Researcher: The target is antibiotic biosynthesis monooxygenase from Nocardia.

Target sequence: MPNIQLSAVIEIRPEFIADFERTVDDLTTAAAAEPGLLEYRIWRDRTDPHRFLILERYLDQQALDTHRALPTVQAFVTALPTWLAISSRAALHTTEEFGTIPLNTAVPTQS

Starting nanobody: EVQLVESGGGLVQAGGSLRLSCVASGIGSRLQVMAWYRQPPGNERDWVATISDVMIKYADSVKGRFTVSRDNAKNTLYLQMNSLEPEDTATYYCWDVWRFIWGQGTLVTVSS

Modelled complex:
């Protein structure tokens, strides 16, 4: 069953940064109660303090639809256009998770 | 393939009215959170209004003069613009917030 992954690179107008961050913090905290919401994280660009990446991963389409119907999510998305700077960009992906690529961080030592 | 197409722009005298339309095609479902933006000549694109299932919001500069609405049966978003002023001159864009898709824009020119 493929997971659904969404990523959005958005730029927030300086006067709304605090409102935006507070709201996504609240949503991230609430995400722990959504059984089909596998990941909900926000990242800030190291070189542009007004630019953020929002990464969302859902078990399936039903989980995404359930998330989007929540009143708190609807309120957030309704407010978002007010907060956005001129050239926000987003990418919506549907992906299948191939699994985890193991990284071998230890080099065997000779005895 | 999802597309948004705006129409209804044109030249109008100050004090006049226009109604803009934004028709969505290829969406497979209904409109949800939609917004209007405008870009005055030589300026940045500015937010005008947002409509969702839970509320409607307007920029202060257009409150009382502009009305956003939608017809989900036709997948169409509307912007009724009344009492137009020269400062309302801009290219108007619709935006599907969930899909992050912009229309091509429709030009509104308000002459004094």
């Amino acid at each position: 069953m493929p997971n659904i992954q969404l990523s959005a690179v958005i730029e927030i107008r300086p006067e709304f940064i605090a409102d935006f961050e507070r709201t996504v913090d609240d949503l991230t905290t609430a995400a722990a109660a959504e059984p089909g919401l596998l990941e909900y994280r926000i990242w800030r660009d190291r070189t542009d303090p007004h630019r953020f990446l929002i990464l969302e991963r859902y078990l399936d389409q039903q989980a995404l639809d359930t998330h989007r119907a929540l009143p708190t999510v609807q309120a957030f998305v309704t407010a978002l256009p007010t907060w956005l700077a001129i050239s926000s960009r987003a990418a919506l992906h549907t992906t299948e998770e191939f699994g985890t690529i193991p990284l071998n961080t230890a080099v065997p030592t000779q005895s | 393939e999802v597309q948004l197409v705006e129409s209804g722009g044109g030249l109008v005298q100050a004090g006049g009215s226009l109604r803009l339309s934004c028709v969505a095609s290829g969406i497979g479902s209904r409109l949800q959170v939609m917004a209007w933006y405008r870009q005055p000549p030589g300026n940045e694109r500015d937010w005008v209004a947002t409509i969702s299932d839970v509320m409607i919001k307007y920029a202060d500069s257009v409150k009382g003069r502009f009305t956003v609405s939608r017809d989900n049966a036709k997948n169409t978003l509307y912007l009724q613009m009344n009492s137009l002023e020269p400062e309302d001159t801009a290219t108007y864009y619709c935006w599907d917030v969930w899909r992050f898709i912009w229309g091509q824009g429709t030009l509104v020119t308000v002459s004094s």

Modeller: The structures and effects discussed here are computed predictions, not measurements, and real binding may differ.

Researcher: Numbering sequentially along each chain, the first candidate has V to D at position 54 in CDR2 and W to L at position 98 in CDR3. V54 touches the target's Q74, and W98 lies against its R68, V73 and V77. Suppose I say these mutations impair recognition. True?

Modeller: True, recognition is predicted to suffer. D54 has no steady contact. L98 keeps R68 and V77 and adds a backbone hydrogen bond to R68, but loses V73, while the binder's F100 picks up the target's A8. Reduced nonpolar coverage may be the cost, though either mutation could be responsible. The starting design stays.

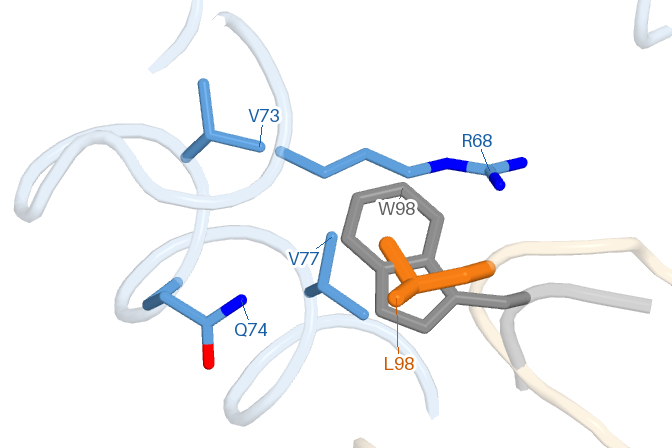
W to L at position 98 beside target R68, V73, Q74 and V77, with the old side chain gray, the new one orange and target residues blue. The close-ups each come from a single predicted structure, whose polar contacts are dashed; the text goes by what most predictions agree on, which may be fewer bonds.

Researcher: F100 in CDR3 rests on the target's I10, R89 and A90. Would F to K at position 100 bind more weakly or more strongly?

Modeller: Far more weakly, according to the model, which cannot place this binder with confidence. Lysine probably suits the spot poorly, trading a ring that covers nonpolar surface for a positive charge near the target's R89.

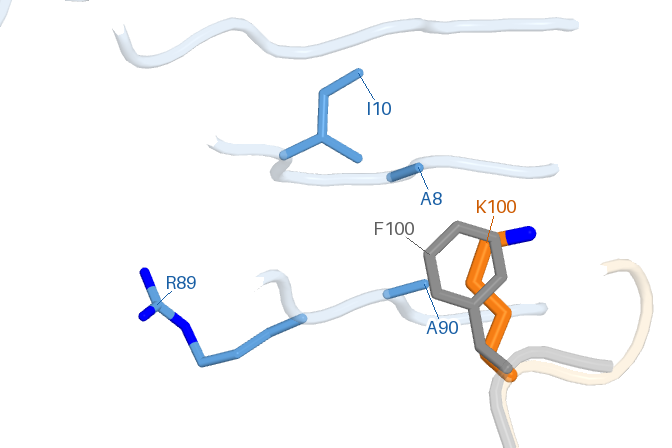
F to K at position 100, laid onto the earlier pose, with target A8, I10, R89 and A90.

Researcher: Take A to K at position 35 in CDR1 with D to Y at position 53 in CDR2. A35 contacts the target's P81, and D53 only grazes its Q74. Does the pair weaken or strengthen the grip?

Modeller: It weakens the predicted grip greatly, and no reliable binding arrangement emerges. A long, charged lysine may not fit where alanine meets proline, but the tyrosine could also contribute.

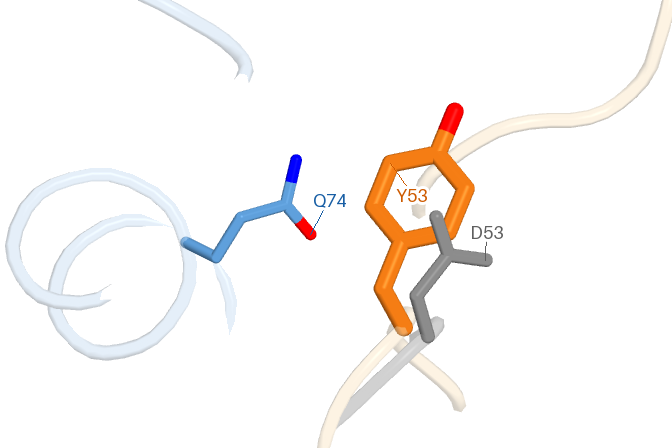
D to Y at position 53, laid onto the earlier pose, near target Q74.

Researcher: S52 in CDR2 sits against the target's T78 and hydrogen bonds to it. How is binding affected by S to G at position 52?

Modeller: Hardly at all, in the prediction. G52 makes no steady contact and the binder's V54 leaves Q74, while its W102 gains the target's I86. The serine's hydrogen bond seems dispensable, or its loss is offset. With no clear gain, the starting design stays.

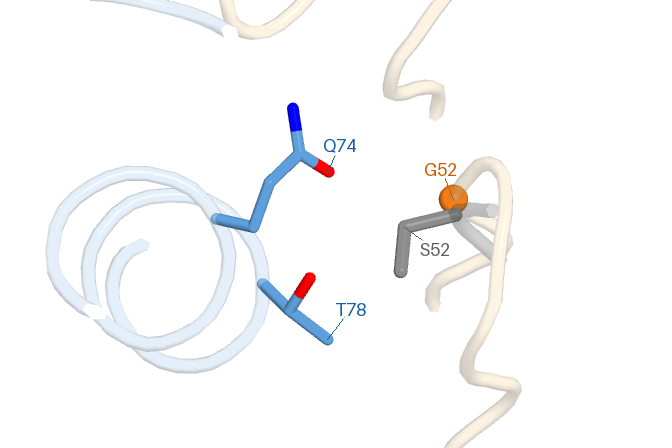
S to G at position 52, with target Q74 and T78.

Researcher: T50 in CDR2 also leans on the target's T78. With T to K at position 50, would you call the result a stronger or weaker binder?

Modeller: A much weaker one, as modelled, with no trustworthy pose. That stretch of target helix is uncharged, so a lysine would probably be crowded against it with nothing to balance its charge.

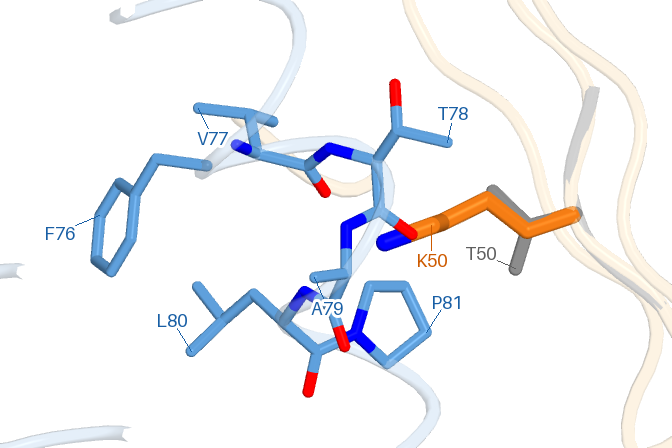
T to K at position 50, laid onto the earlier pose, with the target stretch from F76 to P81.

Researcher: Back to W98, on the target's R68, V73 and V77. Could W to F at position 98, on its own, boost binding?

Modeller: Yes, a boost is predicted. F98 touches the same residues, so the contacts alone don't explain it. The smaller, wholly nonpolar ring may fit more comfortably between the valines and the arginine's side chain. This becomes the best design so far, and F98 is carried forward.

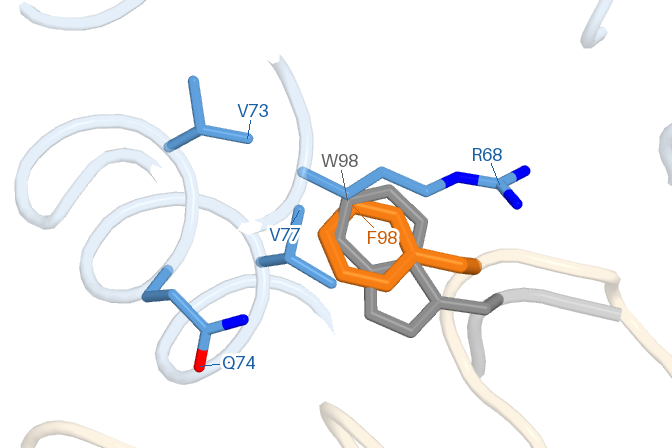
W to F at position 98, with target R68, V73, Q74 and V77.

Researcher: In that design, V97 in CDR3 contacts the target's V77 and P81, and F100 its I10, S88, R89 and A90. The claim is that V to I at position 97 with F to L at position 100 impairs recognition. Is it true?

Modeller: Yes, predicted recognition falls. I97 retains only V77, L100 only A90, and the binder's W95 loses the target's L84. New contacts from K57 to the target's A79 and from F98's backbone to its R68 apparently don't compensate. Leucine may lack the ring's reach, though this pair doesn't isolate that.

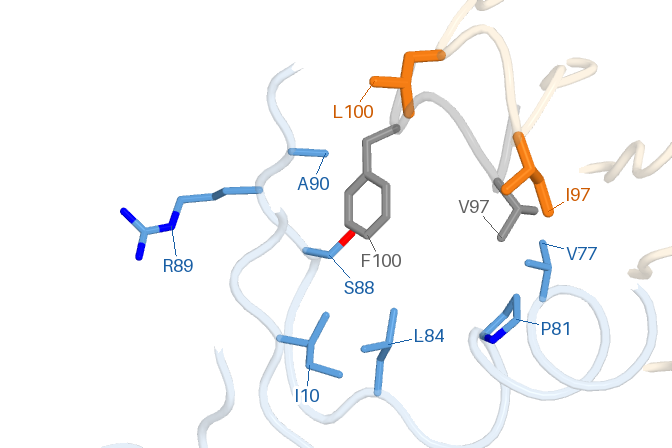
F to L at position 100 and V to I at position 97, with target residues including I10, V77, P81 and A90.

Researcher: Would F to I at position 100 alone, replacing that same ring on the target's I10 and S88 to A90, bind more weakly or more strongly than the best design so far?

Modeller: More weakly, the model suggests. I100 just brushes A90. F98 gains a backbone hydrogen bond to R68, but the binder's W47, W95 and V97 lose the target's T82, L84 and P81, respectively. Being hydrophobic seems insufficient here, and the broad ring may help seat the neighbouring interface too.

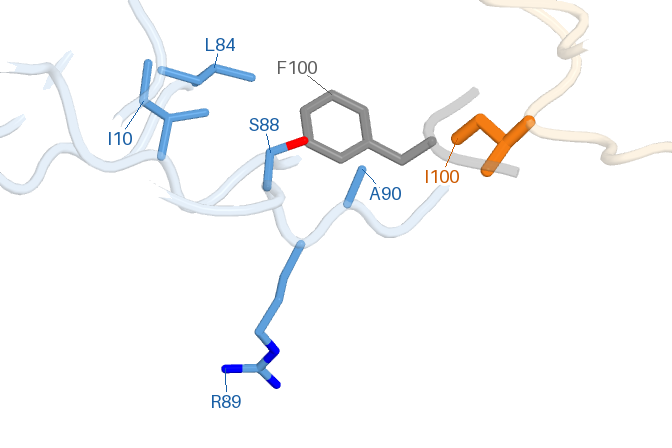
F to I at position 100, with target I10, L84, S88, R89 and A90.

Researcher: Q32 in CDR1 touches the target's R68, and K57 in CDR2 its T78. Do Q to V at position 32 and K to H at position 57 together loosen or tighten the hold?

Modeller: They are expected to loosen it sharply. H57 still meets T78, but V32 contacts Q74 instead of R68, and the binder's V33 and S52 also pick up Q74. Meanwhile W47, W95 and V97 lose the target's T82, L84 and P81. The binder seems to shift toward Q74, but neither mutation can be singled out.

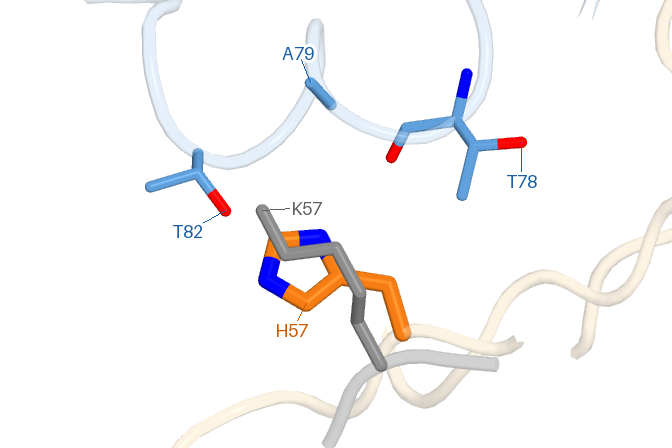
K to H at position 57, with target T78, A79 and T82.

Researcher: In the best design so far, D53 lies against the target's Q74 and hydrogen bonds to it, including through the backbone. F98 covers R68, V73 and V77. What happens to binding with D to F at position 53 and F to Y at position 98?

Modeller: The predicted effect is negative. F53 scarcely reaches Q74, and Y98 loses V73. The binder's A35 gains P81, but V54 and V97 lose the target's P71 and V77. The missing hydrogen bonds could matter, as could a hydroxyl beside nonpolar valines.

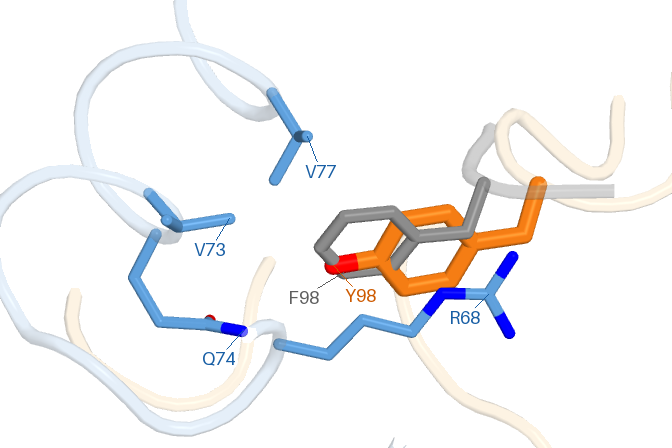
F to Y at position 98, with target R68, V73, Q74 and V77.

Researcher: From the same starting contacts, if D to W at position 53 accompanies F to Y at position 98, is the binder stronger or weaker than the best design so far?

Modeller: Weaker again, by prediction. W53 makes only glancing contact with Q74, Y98 misses V73, and the same gains and losses appear elsewhere. Neither ring at 53 replaces aspartate's polar contacts, but both candidates carry Y98, so the cause remains open.

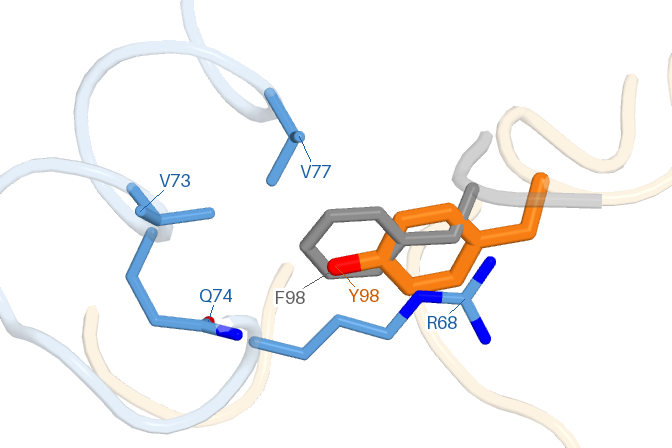
F to Y at position 98 in this candidate, beside target R68, V73, Q74 and V77.

Researcher: In CDR1, Q32 meets the target's R68 and V33 its V77. Could Q to L at position 32 with V to F at position 33 improve binding?

Modeller: No, computed binding drops steeply, and the pose becomes uncertain. Phenylalanine may be too large for the space against V77. Glutamine could matter as well, since both candidates replacing it fare badly, though each carries another mutation.

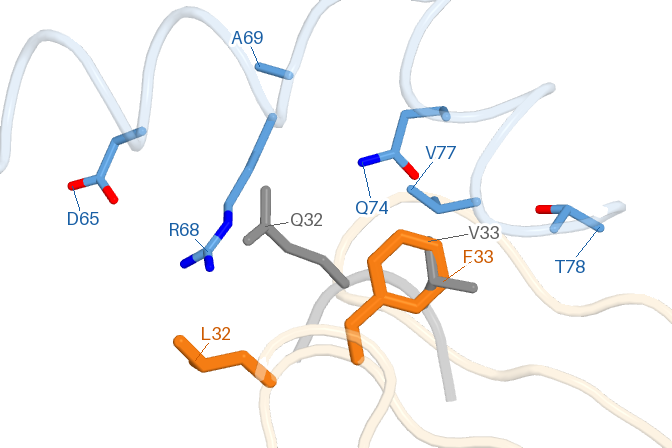
V to F at position 33 and Q to L at position 32, with target residues including R68, Q74, V77 and T78.

Researcher: Consider S to I at position 52, where serine hydrogen bonds to the target's T78. True or false: this impairs recognition.

Modeller: True, and severely so in the model, which finds no convincing placement. Since glycine is tolerated, the lost hydrogen bond is unlikely to be the main problem. More probably, a branched side chain has no room against the helix.

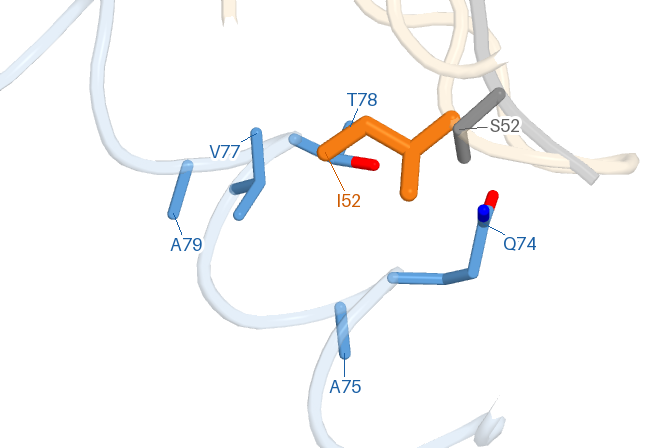
S to I at position 52, laid onto the earlier pose, with target Q74, A75, V77, T78 and A79.

Researcher: Now S to H at position 52 with F to L at position 98, changing the serine on the target's T78 and the ring on its R68, V73 and V77. Weaker or stronger?

Modeller: Predicted to be far weaker. H52 hydrogen bonds to T78 and touches Q74, but the binder's T50 loses T78, and D53 loses its packing and backbone bond with Q74. L98 misses V73, while A35 gains P81. Histidine may push its neighbours off the helix, although leucine could share the blame.

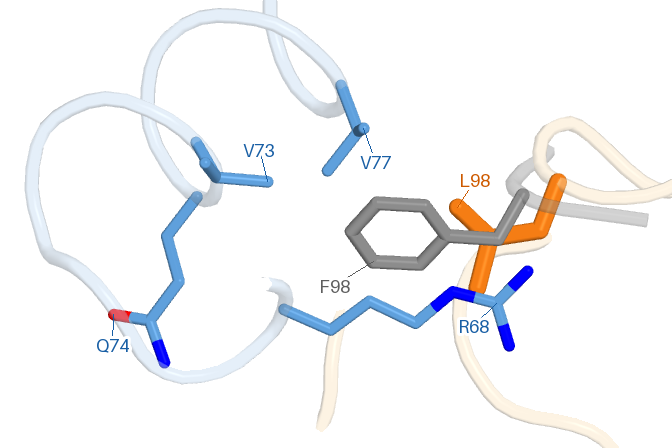
F to L at position 98, with target R68, V73, Q74 and V77.

Researcher: Does V to P at position 33 with F to Y at position 98 weaken or strengthen the grip? Both old residues touch the target's V77, and F98 also touches R68 and V73.

Modeller: The modelled grip weakens. P33 keeps V77, but Y98 again loses V73. The binder's D53, V54 and V97 lose packing on Q74, P71 and V77, respectively, while A35 gains P81. This pattern recurs with each Y98 candidate, which casts suspicion on the hydroxyl without isolating it.

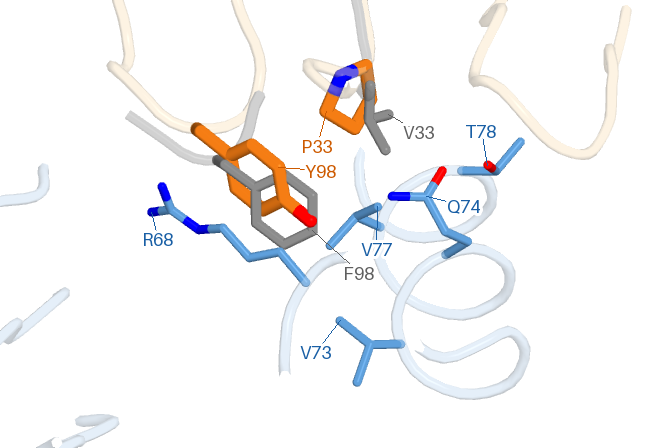
F to Y at position 98 and V to P at position 33, with target R68, V73, Q74, V77 and T78.

Researcher: How does S to Y at position 52 affect binding, given the serine's contact with the target's T78?

Modeller: Very negatively, in the prediction, with no dependable pose. Every larger residue tried here appears in a much poorer candidate, which points to a tight space.

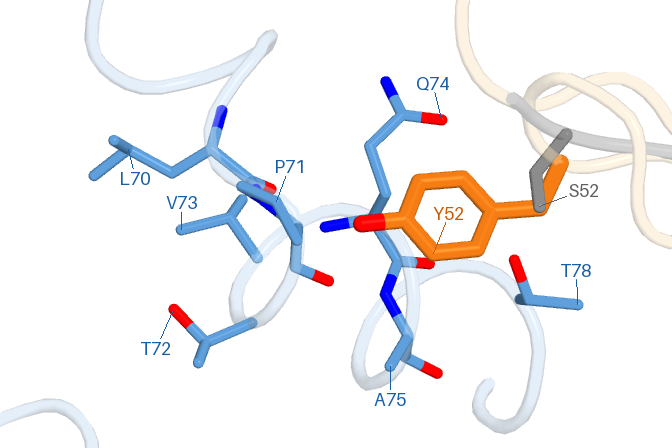
S to Y at position 52, laid onto the earlier pose, with target residues L70 to A75 and T78.

Researcher: T50 and K57 both contact the target's T78. If we make T to V at position 50 and K to L at position 57, is the result stronger or weaker?

Modeller: Stronger, the model predicts. V50 touches P81 as well as T78, L57 keeps T78, and the binder's framework D46 gains a salt bridge to the target's R13. Valine preserves threonine's shape without the hydroxyl, and leucine removes a charge, so both plausibly suit this uncharged surface. Their contributions can't be separated. Both join F98 in the best design so far.

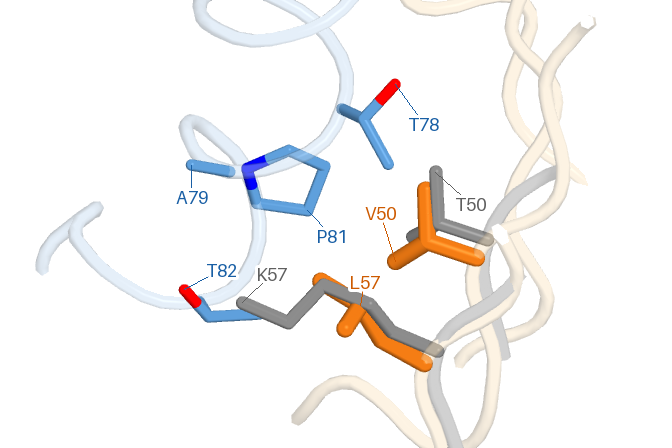
K to L at position 57 and T to V at position 50, with target T78, A79, P81 and T82.

Researcher: R30 in CDR1 has no steady target contact, and R99 in CDR3 only skims the target's L92. Could R to T at position 30 with R to K at position 99 boost binding?

Modeller: Yes, predicted binding improves, and both mutations are kept. The contacts don't explain why: T30 has no steady contact either, K99 sits near the like charge of the target's R68, and the binder's D53 loses its packing on Q74.

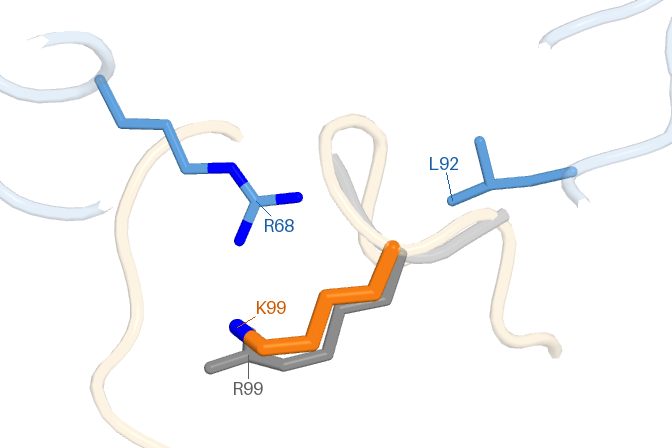
R to K at position 99, with target R68 and L92.

Researcher: Which design is best overall?

Modeller: That last candidate, combining T30, V50, L57, F98 and K99. It has a confidently modelled interface and is predicted to bind far better than the start.

Final sequence: EVQLVESGGGLVQAGGSLRLSCVASGIGSTLQVMAWYRQPPGNERDWVAVISDVMILYADSVKGRFTVSRDNAKNTLYLQMNSLEPEDTATYYCWDVFKFIWGQGTLVTVSS

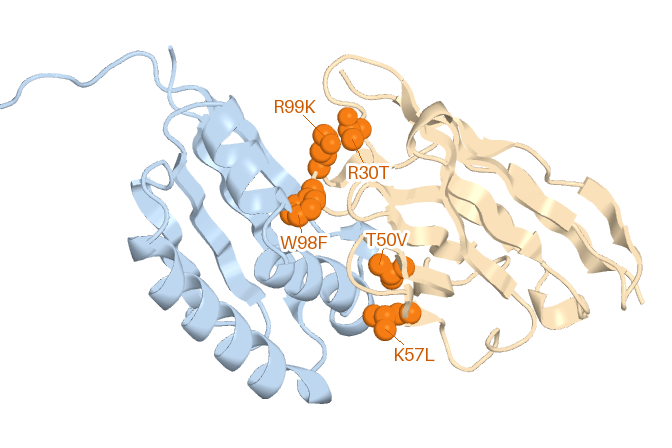
The final complex, with the target pale blue, the binder pale orange and side chains that differ from the start as orange spheres.

Researcher: What does this target want from a binder?

Modeller: The predictions favor close, largely nonpolar packing along the target's helical surface around V77, T78 and P81. Binder V33, V50, V54, M55, L57 and V97 supply it, supported by W47 and W95. Phenylalanine is favored at 98, against the target's R68, V73 and V77, and at 100, against its I10 and A90 to L92. Binder position 52 should stay small, as serine or glycine. Polar contacts in the final model include binder Y37 to target S87 and binder D46 to target R13.

The predictions argue against bulk at 52, lysine at 50 or 100, and replacing the ring at 100 with an aliphatic side chain. Tyrosine or leucine at 98, rings at 53 and changes at 32, 33 or 35 also look unfavorable, but that evidence comes only from paired mutations.